Side-chain replacements in a minibinder against a Rhodococcus DUF6907 protein

The target was a DUF6907 domain-containing protein from Rhodococcus: MSIDAFKVQCTPWCVDGDGHPNETGRIDQNCYGPDTYVDLTLEEIDHDPYGSYTSRLGVTPARGFNQLPTAYLHLDLIHHELGNLDRAVRLTAAEARALAAALLTVADTIEGV

The starting design was a helical minibinder of 69 residues: RALEELKAHPQHSPHEARRLFRDIAKAVREDGLKVSEEDKEFVRHIYERYKDRVISPSFRIYYQIIINQ

Backbone model:
């Protein structure tokens, strides 16, 4: 297969933007946009000789090969006693907007506004 | 460049780690990049942290290219 025939058309927000010609298979031809992280200051942190790790939520535009674009929501939770939790879900744009509205509402509630 | 990005901090997302390994492996194979034993140790550390989260077999392939040069 030629490199041109193997390339995919990237999303406009893909950080690679190159059509992913160097992947071993189409299942790996995924577009990811920039990560946005929220550090979770009430949760645990980890340290090793290479540095520090925070518990965090991340949101990243993601589109798998031959799939619709999603908001990729991921939790990287450090828990020394129970073990680290690493989970992700894929949200449609509408689901992402609904979550954002819910978060704003709850933030207002806990601050008394 | 990808190697310097990987080394700038130890905490990455699984897809970011995979992307960086891909780009480092490409530089090793195509551009003759030499990865020091110290940097290989760091690459191994990152791989162990994310290997169970990254489902695609390509992550292990890129890792082995970097380590076995």
């Amino acid at each position: 297969m030629s490199i041109d025939a193997f390339k995919v058309q990237c999303t406009p927000w893909c950080v690679d933007g190159d059509g992913h010609p160097n992947e071993t298979g189409r299942i790996d031809q995924n577009c990811y946009g920039p990560d946005t992280y929220v550090d979770l200051t009430l949760e645990e942190i980890d340290h090793d000789p290479y540095g520090s790790y925070t518990s965090r939520l991340g949101v990243t535009p993601a589109r798998g090969f031959n799939q619709l674009p999603t908001a990729y929501l991921h939790l990287d939770l450090i828990h020394h006693e129970l073990g680290n939790l690493d989970r992700a879900v894929r949200l449609t744009a509408a689901e992402a907007r609904a979550l954002a509205a819910a978060l704003l509402t709850v933030a207002d509630t806990i601050e008394g506004v | 460049r990808a190697l310097e990005e990987l080394k700038a901090h130890p905490q990455h997302s699984p897809h970011e780690a995979r992307r960086l390994f891909r780009d480092i492996a490409k530089a090793v194979r195509e551009d003759g990049l030499k990865v020091s034993e110290e940097d290989k140790e760091f690459v191994r550390h990152i791989y162990e942290r994310y290997k169970d989260r990254v489902i695609s077999p390509s992550f292990r392939i890129y890792y082995q290219i970097i380590i076995n040069q």

The site was rich in acidic side chains and tyrosines. Target Tyr50 and Tyr53 offered aromatic surfaces, with Asp48, Arg56 and Asp76 as nearby polar partners, while target Asp16, Glu23 and Asp28 formed a negatively charged patch. All structures and binding outcomes described here came from computational prediction, and none was measured. Each trial altered the best design so far, called the template, and was judged against it.

1. R53H left predicted binding about the same. In helix 3 of the binder, Arg53 had packed against target Asp86 and formed a salt bridge with it. Histidine kept the packing and made a hydrogen bond to the Asp86 backbone, which suggested that the charge pair was dispensable. The starting design remained the template.

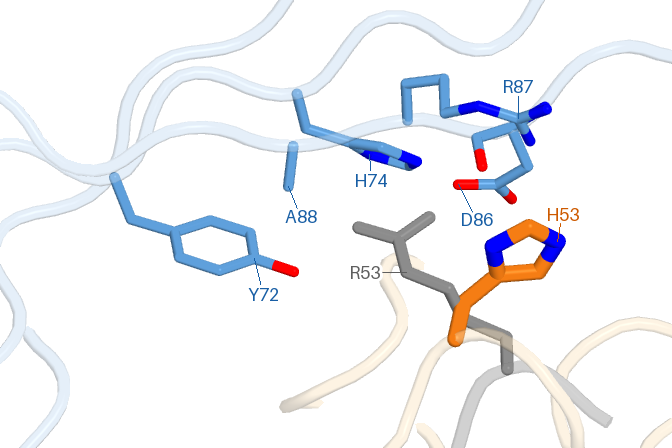
R53H is shown near target Tyr72, His74 and Asp86, with the old side chain gray, the new one orange and target residues blue. These views use one predicted model apiece and draw its polar contacts as dashes; a bond that most other predictions lack is treated as absent in the text.

2. S56N performed on a par with the template in silico and was not kept. Binder Ser56, in the loop before helix 4, had hydrogen bonded to target Asp28. Asparagine, also a hydrogen bond donor, preserved that link and rested against the aspartate, with no evident benefit from the added contact.

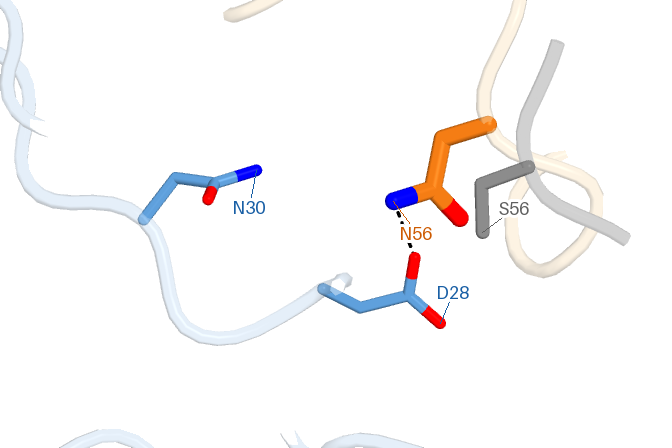
S56N is shown beside target Asp28 and Asn30.

3. F42W was predicted to improve binding and entered the template. Both the old and new rings, in helix 3, lay against target Tyr50, but the larger indole may have covered it better. Elsewhere, binder Arg49 gained a salt bridge to target Asp76, the binder's His12 backbone bonded to target Arg56, and binder Ser58 bonded to target Glu23, which lost its salt bridge to binder Arg22. Part of the benefit may therefore have come from a small shift across the interface.

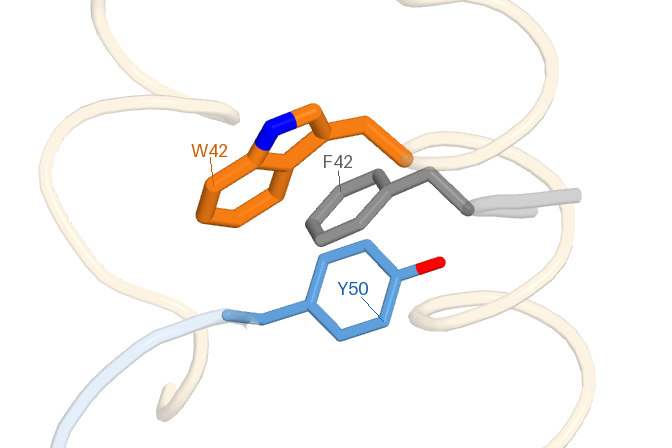
F42W is shown with target Tyr50.

4. With P14A+R18K, predicted affinity was higher, and both helix 2 replacements were carried forward. Binder Arg18 had only grazed target Asp16, Glu23 and Asn30 in the template, whereas lysine formed a salt bridge with target Asp28. Binder Ser58 gained hydrogen bonds to target Thr24 and Asp28, while binder Gln11 lost one to target Thr54. Position 14 had no lasting target contact before or after. The new charge pair was a plausible cause, but its effect could not be separated from that of removing the proline.

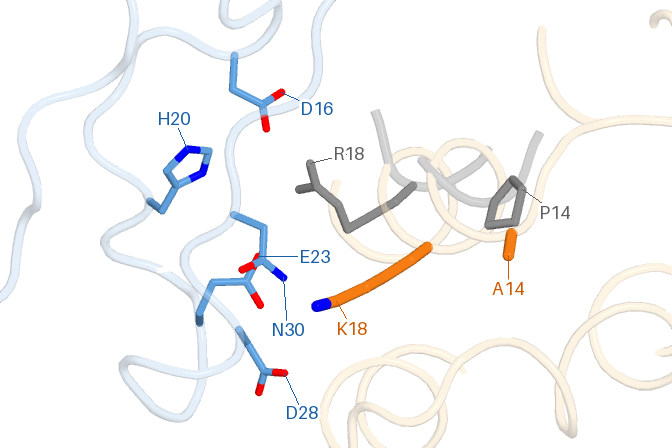
P14A+R18K is shown with target Asp16, Glu23, Asp28 and Asn30.

5. R49E+S58A was predicted to destabilize the complex severely and was discarded. Binder Arg49, in helix 3, had lain against target Tyr53 and paired with target Asp76, while binder Ser58, in helix 4, had hydrogen bonded to target Thr24 and Asp28. The variant could not be placed reliably on the target. Charge repulsion from the glutamate, loss of the serine hydroxyl, or both may have been responsible.

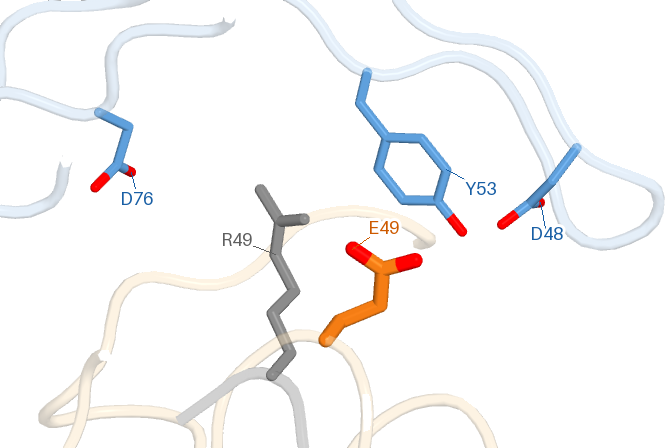
R49E is shown with target Asp48, Tyr53 and Asp76.

6. W42Y+Q64N underperformed in silico, so the template stood. Tyrosine at binder position 42 still met target Tyr50, and position 64, in helix 4, had no persistent partner with either amide. However, the links from binder His12 to target Arg56 and from binder Arg49 to target Asp76 disappeared. Both had arrived with tryptophan, which pointed to the smaller ring, although this trial did not isolate it.

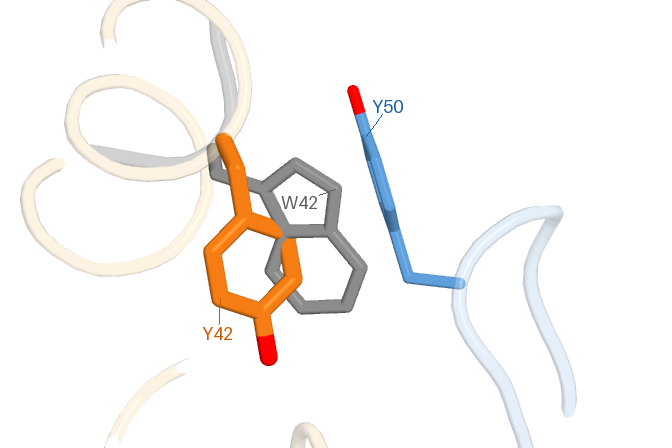
W42Y is shown next to target Tyr50.

7. Q11H made the design far less likely to bind, by the model, and was rejected. Binder Gln11, in the loop before helix 2, had nestled against target Tyr53 and Arg56 while hydrogen bonding to target Asp76 and the backbone of target Thr54. Histidine gave no dependable bound arrangement. Although polar, its rigid ring probably could not reproduce the reach and geometry of the glutamine amide.

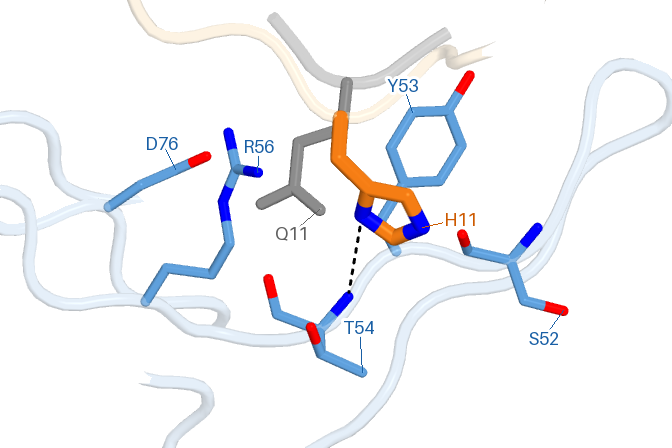
Q11H is shown among target Tyr53, Thr54, Arg56 and Asp76.

8. E41A+S56T outperformed the template in silico and took its place. Binder Thr56 kept the hydrogen bond to target Asp28 and, with its extra methyl group, added packing against target Ile27 and Asp28. Position 41, in helix 3, only brushed target Tyr50 before and after, though removing a negative charge may have suited this acidic target. Binder His15 and Arg53 also gained contact with target Tyr72. Neither replacement could be credited alone.

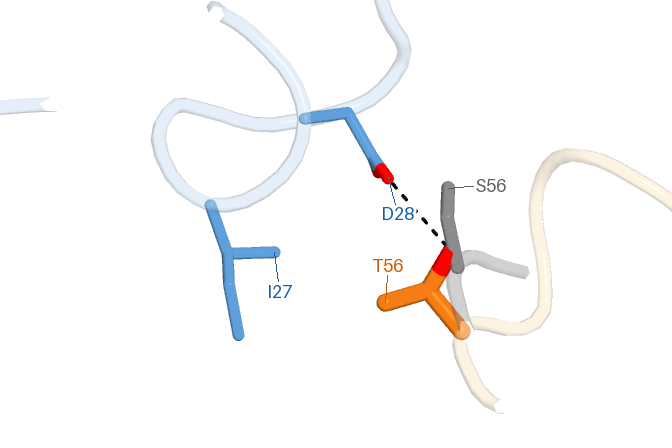
S56T is shown beside target Ile27 and Asp28.

9. R1N was predicted to stabilize the complex and was retained. The binder's first residue made no sustained contact with the target as either arginine or asparagine, and the only change elsewhere was that binder Thr56 ceased to pack against target Asp28. The contacts did not explain the gain.

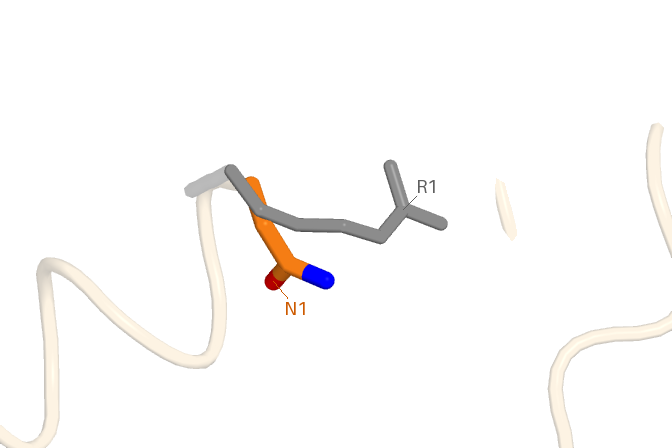
R1N is shown with no target residue close enough to be drawn.

10. Predicted affinity was much lower with Q11G, and the template was unchanged. Glycine removed the side chain that had fitted against target Tyr53 and Arg56 and bonded to target Thr54 and Asp76, and no trustworthy complex emerged. Added flexibility in the binder loop may have compounded the loss.

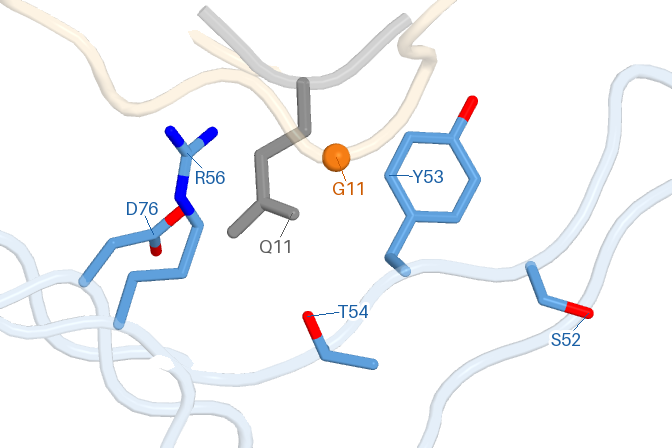
Q11G is shown with target Tyr53, Thr54, Arg56 and Asp76.

11. Q11F was predicted to impair binding greatly and was dropped. Phenylalanine could in principle stack on target Tyr53 or Arg56, but the binder's position became uncertain. The ring had no groups to replace the hydrogen bonds to target Thr54 and Asp76, so hydrophobic bulk appeared to be no substitute for glutamine.

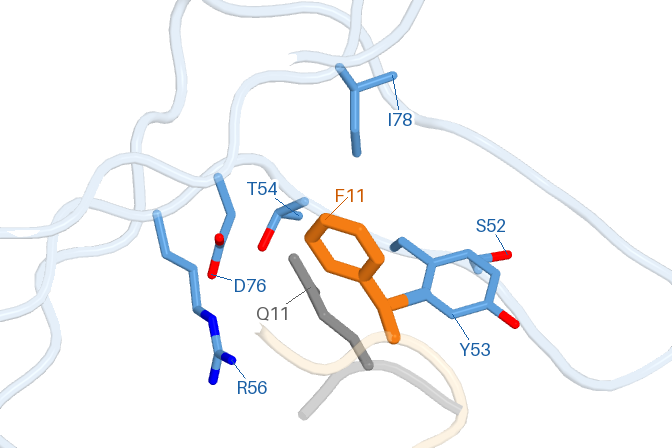
Q11F is shown among target Tyr53, Arg56, Asp76 and Ile78.

12. H45V+Y62K underperformed by a wide margin in silico and was not adopted. Binder His45, in helix 3, had hydrogen bonded to target Asp48 and Tyr53 and leaned on target Tyr50, while binder Tyr62, in helix 4, had bonded to target Glu23. The variant lacked a credible docked structure. A valine side chain could not supply the histidine's hydrogen bonds, but the lysine may also have contributed to the decline.

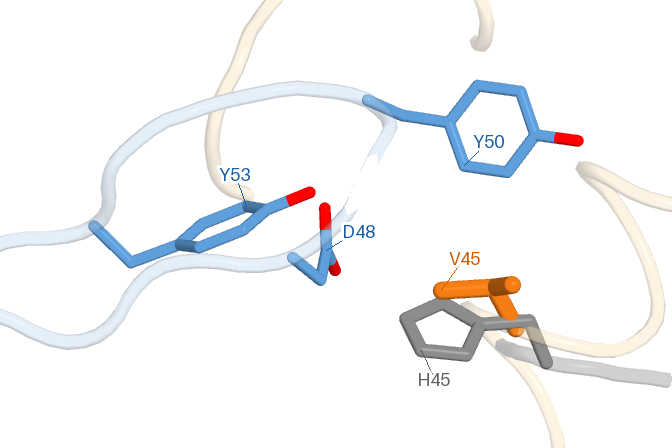
H45V is shown with target Asp48, Tyr50 and Tyr53.

13. By the model, Q11R+K18T was much less likely to bind, and it was set aside. The pair removed both the glutamine that bridged target Thr54 and Asp76 and the lysine that paired with target Asp28. Threonine, short and neutral, could not form that salt bridge, but with no reliable complex to inspect, the loss could not be divided between the replacements.

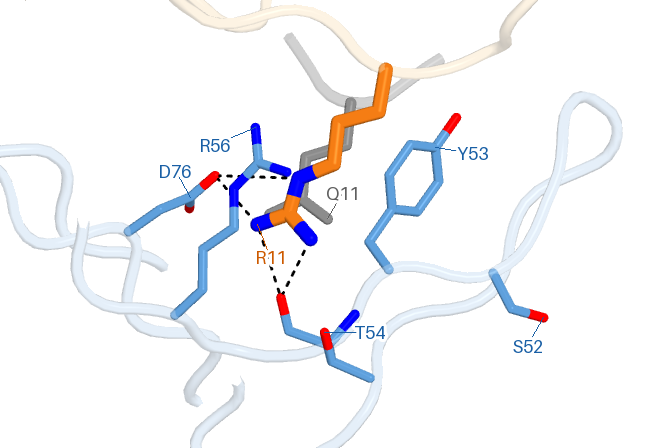
Q11R is shown near target Tyr53, Thr54, Arg56 and Asp76.

14. W42Y, now made alone, was predicted to destabilize the complex strongly, and tryptophan stayed. Tyrosine again rested on target Tyr50, yet binder Arg49 again lost its salt bridge to target Asp76, and binder Arg53 lost its hydrogen bond to the backbone of target Asp86. With both phenylalanine and tyrosine faring worse, the size or shape of the indole seemed important, perhaps for positioning helix 3.

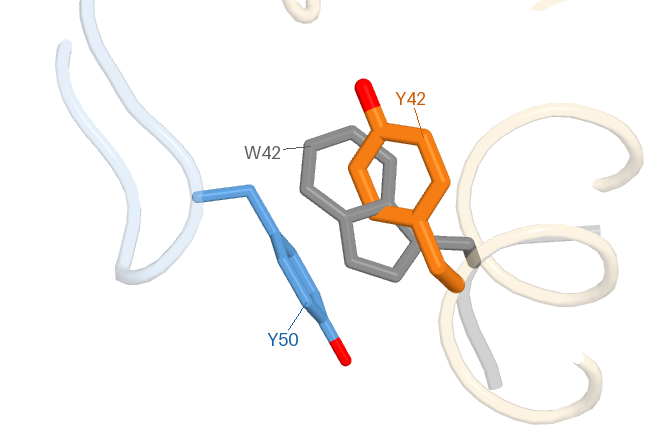
W42Y is shown alongside target Tyr50.

15. Q11R by itself gave far lower predicted affinity and was not kept. Arginine might have paired with target Asp76, but no convincing binding mode was found. Its length, or its charge beside target Arg56, may have prevented it from fitting where glutamine had. This replacement was thus sufficient for a loss like that in trial 13, leaving the effect of K18T unknown.

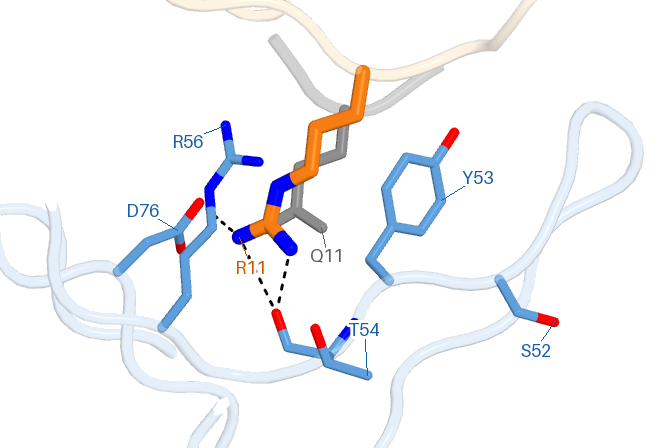
Q11R is shown with target Ser52, Tyr53, Thr54, Arg56 and Asp76.

16. T56L made little difference to predicted binding, and threonine remained in the template. Leucine gave up the hydrogen bond to target Asp28 but packed against it and target Ile27, while binder Lys18 gained a salt bridge to target Glu23. These gains may have offset the lost bond, or the bond may have mattered little.

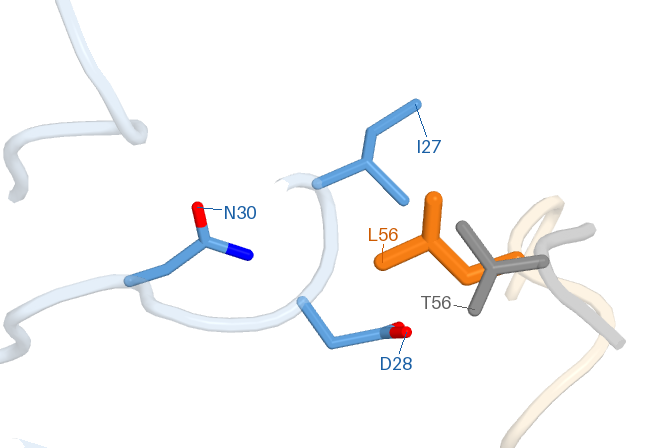
T56L is shown beside target Ile27, Asp28 and Asn30.

17. H15V was predicted to impair binding and was discarded. Binder His15, in helix 2, had contacted target Tyr32, Thr60 and Tyr72 and hydrogen bonded to target Asp35. Valine reached only Tyr32, and binder Lys26 also lost its contact with target Asn22. The small, nonpolar side chain apparently could not span a surface offering both rings and a carboxylate.

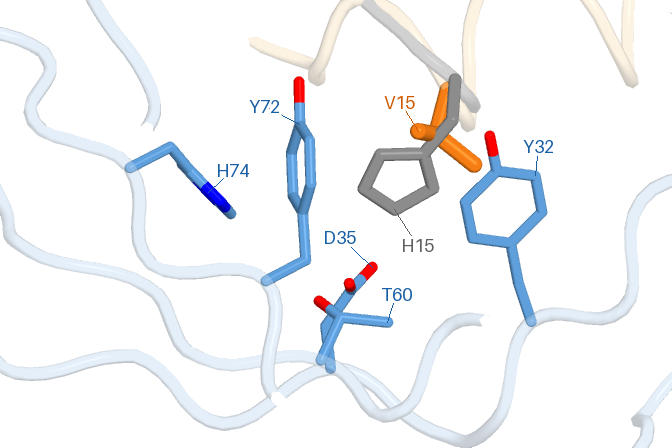
H15V is shown among target Tyr32, Asp35, Thr60 and Tyr72.

18. H12K+A41Y greatly underperformed in silico and was rejected. The backbone of binder loop residue His12 had hydrogen bonded to target Arg56, whereas lysine made only glancing contact with target Arg56 and Asp76. Binder Tyr41 settled against target Tyr50, binder Arg49 left target Asp76 for target Asp46 and Asp48, and binder Arg53 lost its bond to the backbone of target Asp86. The new contacts evidently did not compensate, though either replacement could have caused the rearrangement.

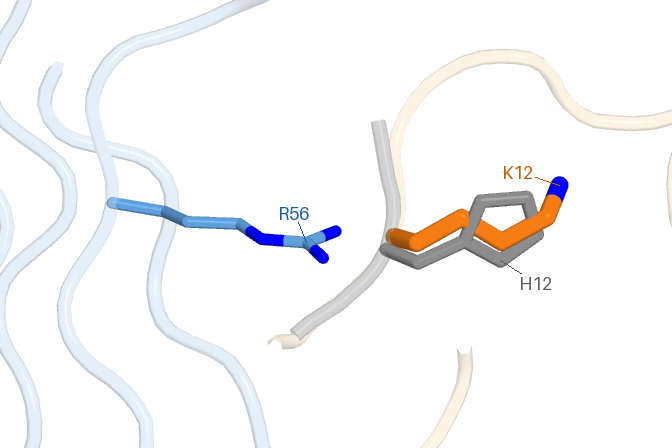
H12K is shown with target Arg56.

The best design overall was the template established in trial 9, carrying R1N+P14A+R18K+E41A+F42W+S56T. It far outperformed the starting design in silico, and its interface was predicted with confidence.

Its sequence was: NALEELKAHPQHSAHEAKRLFRDIAKAVREDGLKVSEEDKAWVRHIYERYKDRVITPSFRIYYQIIINQ

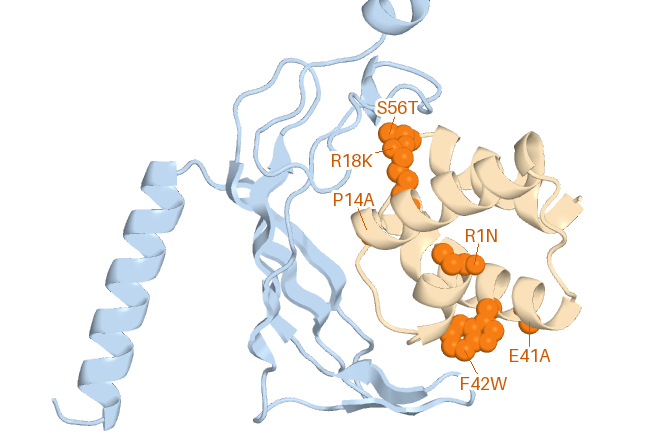
The whole final complex is shown with the target pale blue, the binder pale orange and the side chains that differ from the start as orange spheres.

The predictions most clearly favored three binder residues: glutamine at 11, to bridge target Thr54 and Asp76; tryptophan at 42, to cover target Tyr50; and histidine at 15, to combine ring packing with a bond to target Asp35. Paired replacements gave less direct support for positive charges at binder positions 18 and 49, facing target Asp28 and Asp76, and for the hydrogen bonding side chains of binder His45, Ser58 and Tyr62. Binder position 56 accepted polar or aliphatic residues, and position 53 tolerated histidine. The changes to avoid, by the model, were replacing Gln11, reducing the ring at 42, putting valine at 15, and combinations that cost binder Arg49 its pairing with target Asp76, even when they added contacts elsewhere.